# Fitting a minibinder to a lysine-rich face of a Tox-ART-HYD1 protein

How does a small helical protein hold on to a surface crowded with charges? This site on a Tox-ART-HYD1 domain-containing protein from Gammaproteobacteria mixes lysines, an arginine and glutamates with leucines and aromatic rings. Water already solvates the charged groups well, so a binder must compensate for any that it covers.

All structures here come from models, and the effects on binding are computed from those interfaces, not measured.

Target sequence, possibly one domain of the protein: MSCTRVRHYTNRKGSTAIKESGMIKAQDNNRFYVELANKKPLNQLEAETKYRIKEGRGRDYVETDVPTELLEWKVNPAYHTKELTVKGDVFLKNPEIIQRK

Starting minibinder: DEEEKKKKIRELMRKIYVYADEAYQNKEIAIENFKKMRKYLKELKELGMSKKSYKRAKEYMKHDRKIFKELYGIELELN

Here is the predicted structure of the unmutated complex.
Amino acid sequence: MSCTRVRHYTNRKGSTAIKESGMIKAQDNNRFYVELANKKPLNQLEAETKYRIKEGRGRDYVETDVPTELLEWKVNPAYHTKELTVKGDVFLKNPEIIQRK
Amino acid sequence: DEEEKKKKIRELMRKIYVYADEAYQNKEIAIENFKKMRKYLKELKELGMSKKSYKRAKEYMKHDRKIFKELYGIELELN
Repeated sequence: MSCTRVRHYTNRKGSTAIKESGMIKAQDNNRFYVELANKKPLNQLEAETKYRIKEGRGRDYVETDVPTELLEWKVNPAYHTKELTVKGDVFLKNPEIIQRK
Repeated sequence: DEEEKKKKIRELMRKIYVYADEAYQNKEIAIENFKKMRKYLKELKELGMSKKSYKRAKEYMKHDRKIFKELYGIELELN
């Protein structure tokens, strides 16, 4: 029953869809990528650099509580780095949706 | 050339932020990754990374060091 606060970077279309649906949907690998929300968010350039997001598309982020059991460090096969993921679709809990200028 | 230098800067920035996340897995990874991150931060300064981005990366690592001291009971070097 424990939760962990996480942060998910996305574009305006993605953050709007999340705001409207009340959930973050998993990608093709049945997961979405996050970082721990225990420090200040990355700015747009940093987020786009870290997650290899196309310029202009890492503008927004969503913070939410997720069940800790759904968190998993997985190897990204394209880059051989372990990245923090959430398994499956997650309904927002105590969310903060930030659409940056 | 300038384009190659910009690509190298972005690559090293990405490694710092990715390795910082990986460090939250356990103490041994944090120790190993922080050594690499310090080295990359020094290289970024030599390559002429913007002062704003450099300062932000350094402050990011300082914050991680503080968290890892609480989380793992270790004092990681930053300089």

The 79-residue binder meets the target with helices 1 and 3. Each variant is made from the best design so far and compared with it.

## Around the target's Lys39 and Lys50

Does binder position 64 need a charge? D64N puts an amide in place of the helix 3 aspartate that forms a salt bridge with the target's Lys39.

Result: Predicted affinity falls sharply, and the model cannot place the binder reliably. Asparagine is nearly the same size as aspartate, so the lost charge is the likely cause. Asp64 stays.

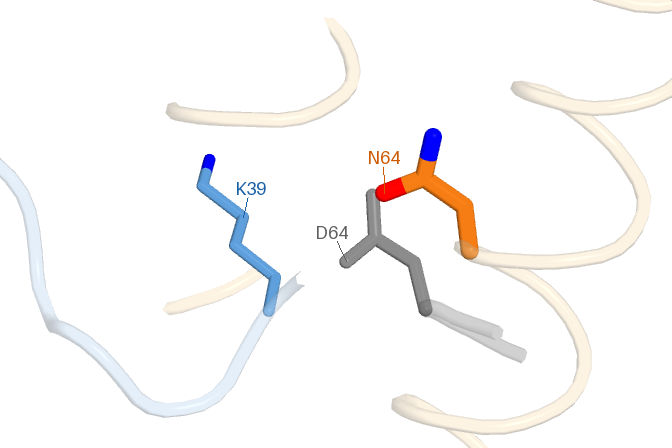
D64N beside the target's Lys39, with the old side chain gray, the new one orange and target residues blue. Each close-up shows one of several predicted models, with close polar atoms joined by dashes; a bond that most other predictions lack is treated as absent in the text.

What happens when a large ring replaces a small acid? D21W changes the binder's Asp21 in helix 1, which pairs with the target's Lys50, touches Trp73 and lies near the like charge of Glu35.

Result: The variant underperforms badly in silico and yields no dependable complex. Any relief from repulsion is probably outweighed by losing the salt bridge and accommodating a bulky indole. The aspartate is kept.

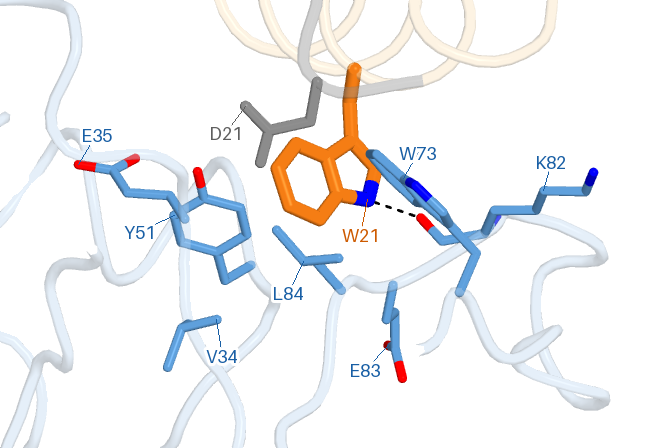
D21W with target residues including Glu35, Tyr51, Trp73 and Lys82.

Can arginine do a tyrosine's job? Y60R tests this in helix 3, where the binder's Tyr60 hydrogen-bonds to the target's Lys39 and rests against both that lysine and Leu42.

Result: The swap is predicted to impair binding severely, leaving the binder's position uncertain. It removes a ring and brings positive charge toward a lysine, and either could be costly. Tyr60 remains.

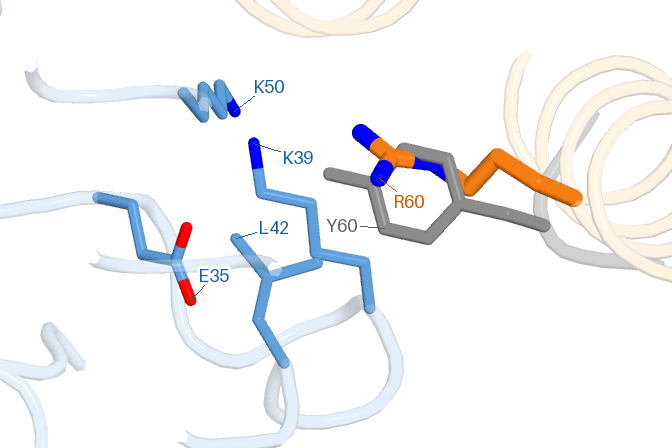
Y60R with the target's Glu35, Lys39, Leu42 and Lys50.

## The middle of helix 1

Would an acid suit binder position 18? V18E replaces a valine whose only contact is the target's Thr81.

Result: Predicted affinity drops steeply, and the swap is discarded. Glu18 does form a salt bridge with the target's Arg52, but the binder's Met13 loses Thr49 and its Asp21 loses Trp73. The new ion pair apparently cannot pay for those losses and for drawing a carboxylate out of water.

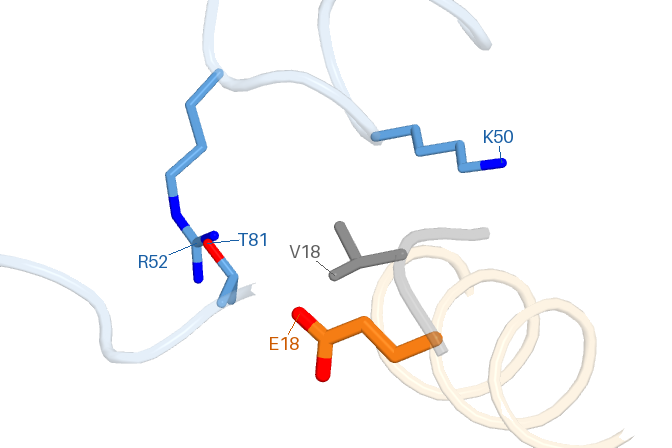
V18E with the target's Lys50, Arg52 and Thr81.

How about a ring in the same place? V18F exchanges that valine, next to the target's Thr81, for phenylalanine.

Result: This variant strongly outperforms the starting design in silico and becomes the best design so far. Phe18 keeps Thr81 and also reaches the target's Lys50, Tyr51 and Glu83, suggesting that it fills a hollow that valine leaves partly empty. Even charged residues can line such a hollow with their carbon chains.

Other contacts shift too. The binder's Arg10 gains Thr49 as Met13 loses it, and its Tyr24 gains Asn38. Hydrogen bonds from the binder's Glu22 to the Lys82 backbone and from Tyr24 to Lys39 disappear.

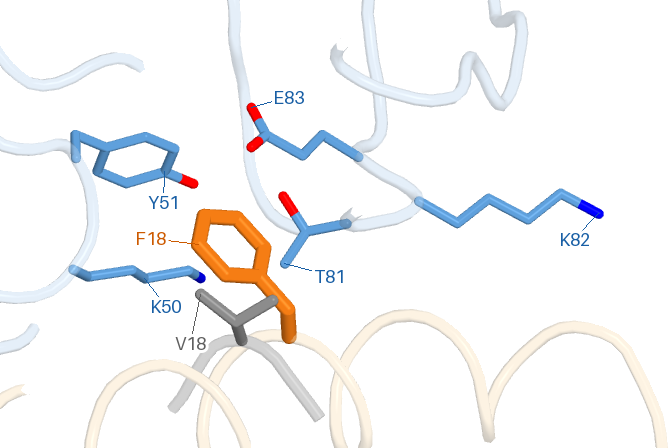
V18F with the target's Lys50, Tyr51, Thr81, Lys82 and Glu83.

## The target's loop and the helices facing it

Does the target's lysine-bearing loop prefer a ring or an acid? Y24E changes the binder's Tyr24, which now lies against Leu36 and Asn38 in that loop.

Result: Binding is predicted to suffer greatly, and no trustworthy arrangement emerges. Glutamate presumably cannot cover the leucine as a broad ring does, even with lysines nearby to attract it. Tyr24 is retained.

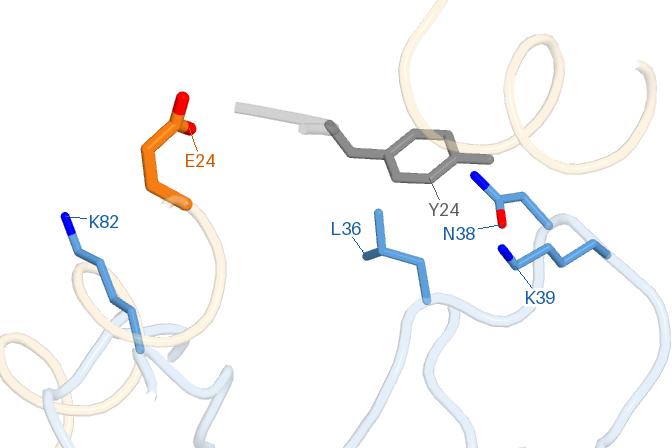
Y24E laid onto the earlier design's pose, with the target's Leu36, Asn38, Lys39 and Lys82.

Should we reverse a charge that sits near its own kind? R14E acts on the binder's Arg14, which hydrogen-bonds to the backbone of the target's Thr49 and leans on Thr49, Lys50 and the likewise positive Arg52.

Result: In silico the variant underperforms by a wide margin, without a reliable docking position. Arginine's long reach and its hydrogen bond seem to matter more than the repulsion, and glutamate cannot donate that bond. Arg14 stays.

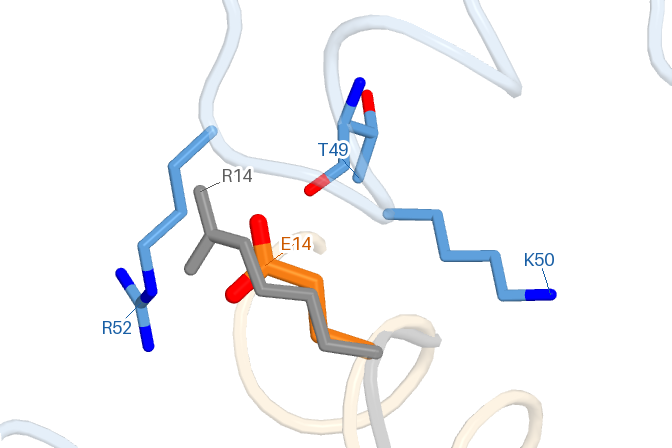
R14E laid onto the earlier design's pose, with the target's Thr49, Lys50 and Arg52.

Does ring size matter at binder position 63? H63Y enlarges the helix 3 histidine that touches the target's Lys39.

Result: Predicted affinity is essentially unchanged. Tyrosine touches the same lysine, so either flat side chain appears adequate. With no advantage shown, His63 is kept.

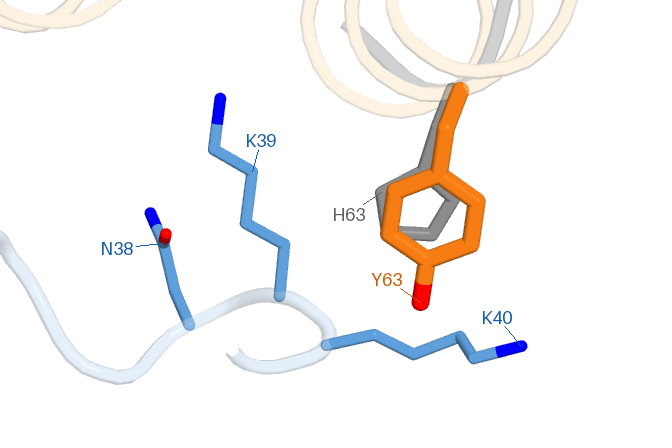
H63Y with the target's Asn38, Lys39 and Lys40.

What does a single methyl group contribute? A23G removes it from the binder's Ala23, a helix 1 residue with no lasting target contact.

Result: The swap is predicted to improve binding and joins V18F in the best design so far. Gly23 has no lasting contact either, but the binder's Asp21 gains a salt bridge with the target's Lys39. The binder's Tyr24 trades Asn38 for Lys39, while its Tyr60 loses its packing against that lysine. Glycine usually destabilizes helices, yet here it may allow a useful adjustment, although the contacts do not establish the cause.

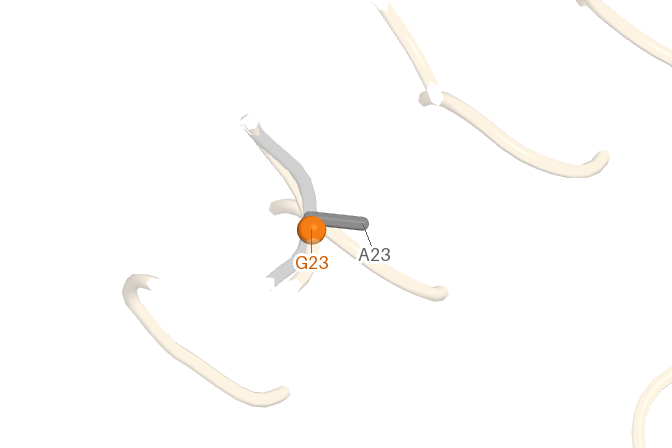
A23G, with no target residue close enough to be drawn.

## Helix 1 and the edge of helix 3

Could a positive charge work at binder position 18? F18K puts lysine where phenylalanine sits among the target's Lys50, Tyr51, Thr81 and Glu83.

Result: Predicted affinity plunges, and the model finds no convincing complex. Although Glu83 offers a possible partner, lysine likely fills the space poorly and meets repulsion from Lys50. Phe18 remains.

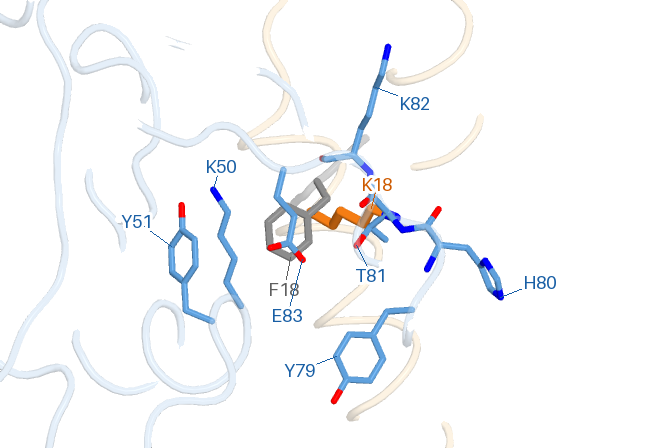
F18K laid onto the earlier design's pose, with target residues including Lys50, Tyr51, Thr81 and Glu83.

What does a longer, acidic side chain do at binder position 53? S53E replaces a helix 3 serine that has no persistent contact with the target.

Result: The variant performs about as well in silico as the best design so far and is not adopted. Glu53 only grazes the target's Leu45. The binder's Arg56 adds packing with Glu46 and its Ile67 with Asn38, while its Tyr60 loses a contact with Lys40. The position is probably too peripheral to matter much.

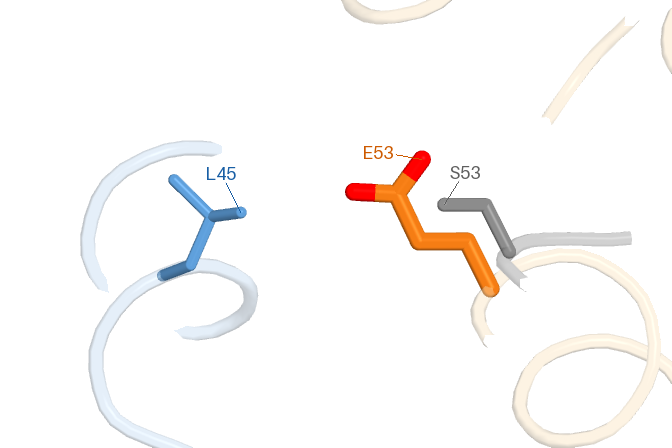
S53E beside the target's Leu45.

Is a flexible nonpolar chain equivalent to a ring? F18M replaces the binder's Phe18, which touches the target's Lys50, Tyr51, Thr81 and Glu83, with methionine.

Result: Predicted affinity falls, though less drastically than with lysine. Met18 keeps Lys50 and Glu83 but loses Tyr51 and Thr81. The binder's Tyr19 and Glu22 pick up Thr81 and its Arg14 reaches Tyr79, while its Tyr60 loses Lys40. Methionine seems to have suitable chemistry but a poorer shape, so phenylalanine stays.

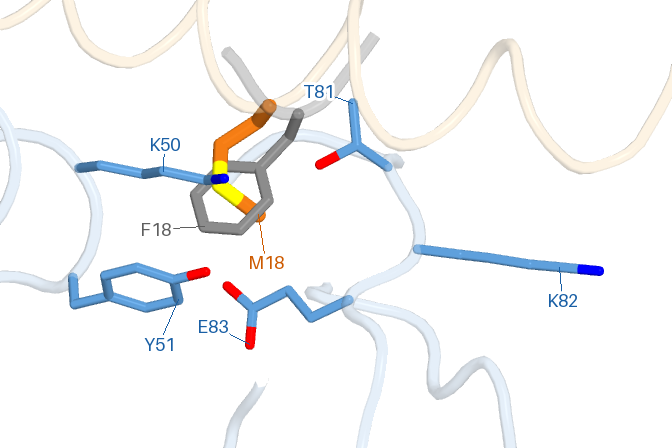
F18M with the target's Lys50, Tyr51, Thr81, Lys82 and Glu83.

## Around the target's Leu42

What is the hydroxyl of the binder's Tyr17 worth? Y17F removes it from a helix 1 ring that lies against the target's Leu42, Glu46 and Lys50.

Result: Predicted binding holds about level. Phe17 keeps the same partners, and the binder's Ile67 gains Asn38. The hydroxyl appears dispensable, but removing it brings no benefit, so Tyr17 is retained.

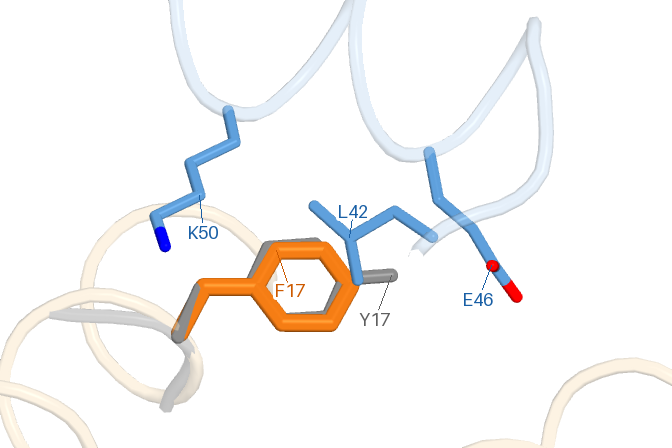
Y17F with the target's Leu42, Glu46 and Lys50.

Would an uncharged chain serve at binder position 60? Y60M replaces the tyrosine that now contacts the target's Lys40 and Leu42.

Result: The variant underperforms heavily in silico, with no reliable placement on the target. Since arginine and methionine both fare poorly, the common problem is likely the loss of tyrosine itself. These variants cannot separate the role of its ring from that of its hydroxyl. Tyr60 stays.

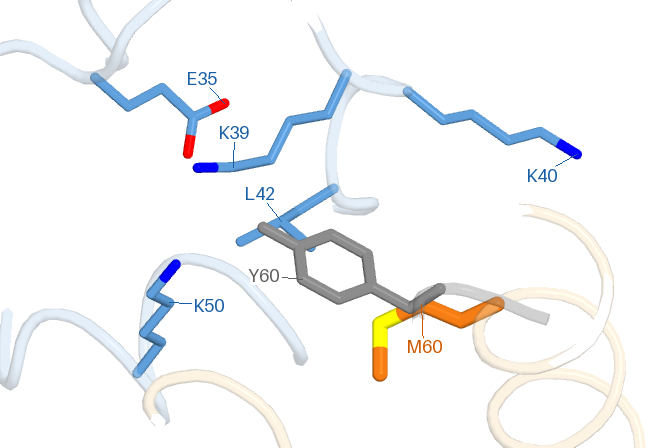
Y60M with the target's Glu35, Lys39, Lys40, Leu42 and Lys50.

Must binder position 17 be aromatic? Y17L sets a branched aliphatic side chain where tyrosine meets the target's Leu42, Glu46 and Lys50.

Result: A large loss of binding is predicted, and the complex becomes uncertain. Given that phenylalanine is tolerated, the reach and flat face of a ring probably count for more than hydrophobicity alone. Leucine is not adopted.

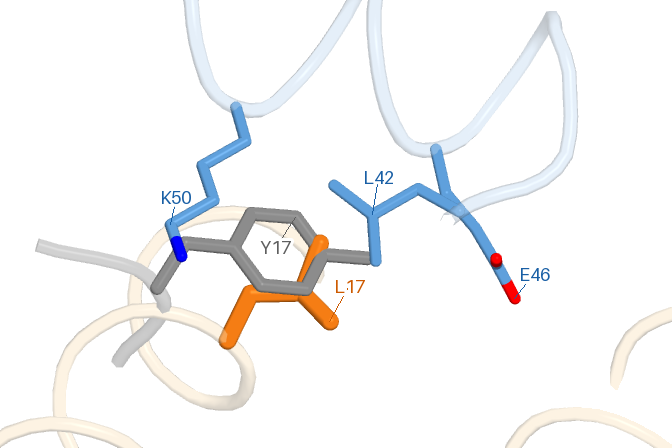
Y17L with the target's Leu42, Glu46 and Lys50.

## Helix 2 and the contact near the target's Tyr51

Does charge elsewhere on the binder affect this lysine-rich site? K35E reverses the charge of the binder's Lys35, which sits in helix 2 without a sustained target contact.

Result: Predicted affinity hardly moves, and the lysine is kept. The new glutamate also makes no sustained contact, while the binder's Tyr60 loses Lys40. This charge may simply be too remote to have much effect.

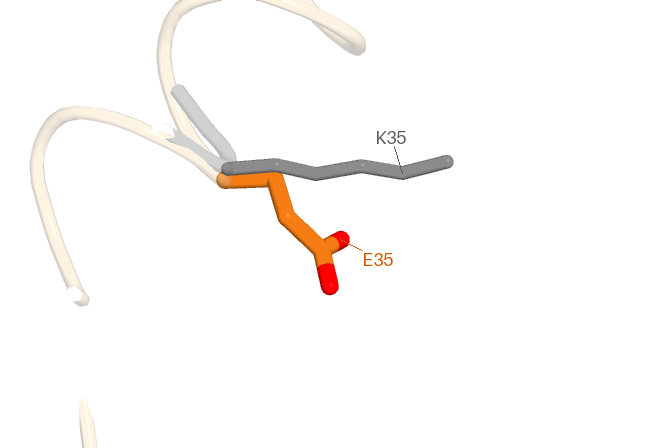
K35E, with no target residue near enough to be drawn.

What does a hydroxyl do at binder position 18? F18Y adds one to the ring that contacts the target's Lys50, Tyr51, Thr81 and Glu83.

Result: Predicted affinity falls a long way, so Phe18 stays. Tyr18 hydrogen-bonds to the Lys50 backbone and still touches Lys50 and Thr81, but loses Tyr51 and Glu83. The binder's Asp21 also loses packing with Lys39 and its Glu22 with Lys82, though its Arg56 gains some with Glu46. Accommodating the hydroxyl plausibly pulls the ring out of its preferred seat.

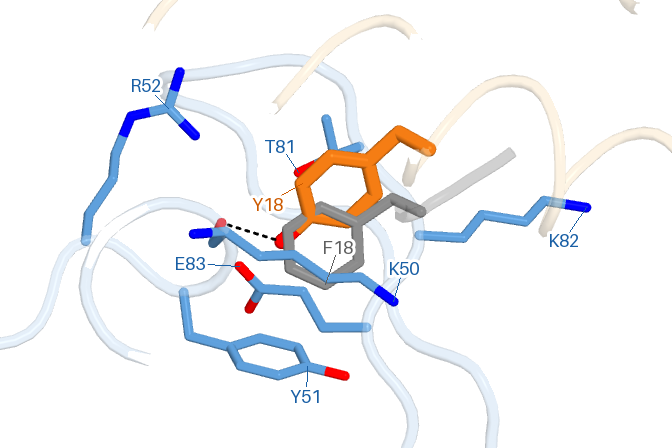
F18Y with target residues including Lys50, Tyr51, Thr81 and Glu83.

## The whole interface

The best design overall is V18F+A23G. It far outperforms the starting design in silico, and its interface is modelled with confidence.

Final sequence: DEEEKKKKIRELMRKIYFYADEGYQNKEIAIENFKKMRKYLKELKELGMSKKSYKRAKEYMKHDRKIFKELYGIELELN

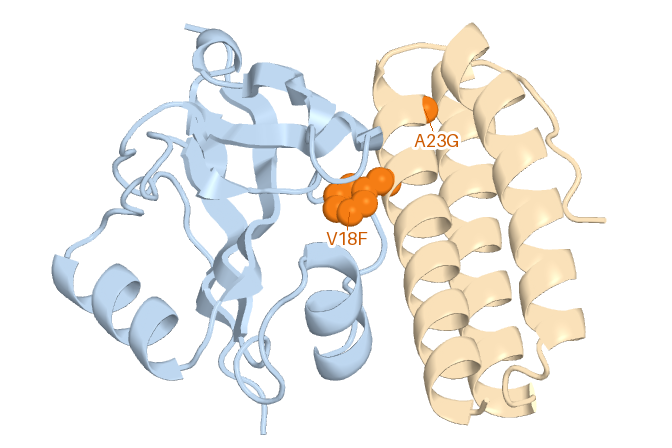
The final complex, with the target pale blue, the binder pale orange and the changed positions, V18F+A23G, shown as orange spheres.

What does this target want from a binder? The predictions favor rings laid against its leucines and the carbon chains of its charged residues. Binder position 18 does best with phenylalanine, set among Lys50, Tyr51, Thr81 and Glu83. Position 17 takes tyrosine or phenylalanine against Leu42, Glu46 and Lys50. Tyrosine is favored at position 24, beside Leu36 and Lys39, and at position 60, beside Lys40 and Leu42.

The predictions also favor precisely placed charges. The binder's Asp64 pairs with the target's Lys39, its Asp21 with Lys39 and Lys50, and its Arg14 hydrogen-bonds to the Thr49 backbone. Glycine at binder position 23 seems to help indirectly, while positions 35, 53 and 63 tolerate the swaps tried.

The changes to avoid, by these predictions, are neutralizing Asp64, replacing Asp21 with a bulky ring, reversing the charge of Arg14, trading the rings at 17, 18, 24 or 60 for non-aromatic chains, and putting a charge or hydroxyl at position 18. On this surface, a new salt bridge or hydrogen bond can come with weaker predicted binding when the surrounding fit suffers.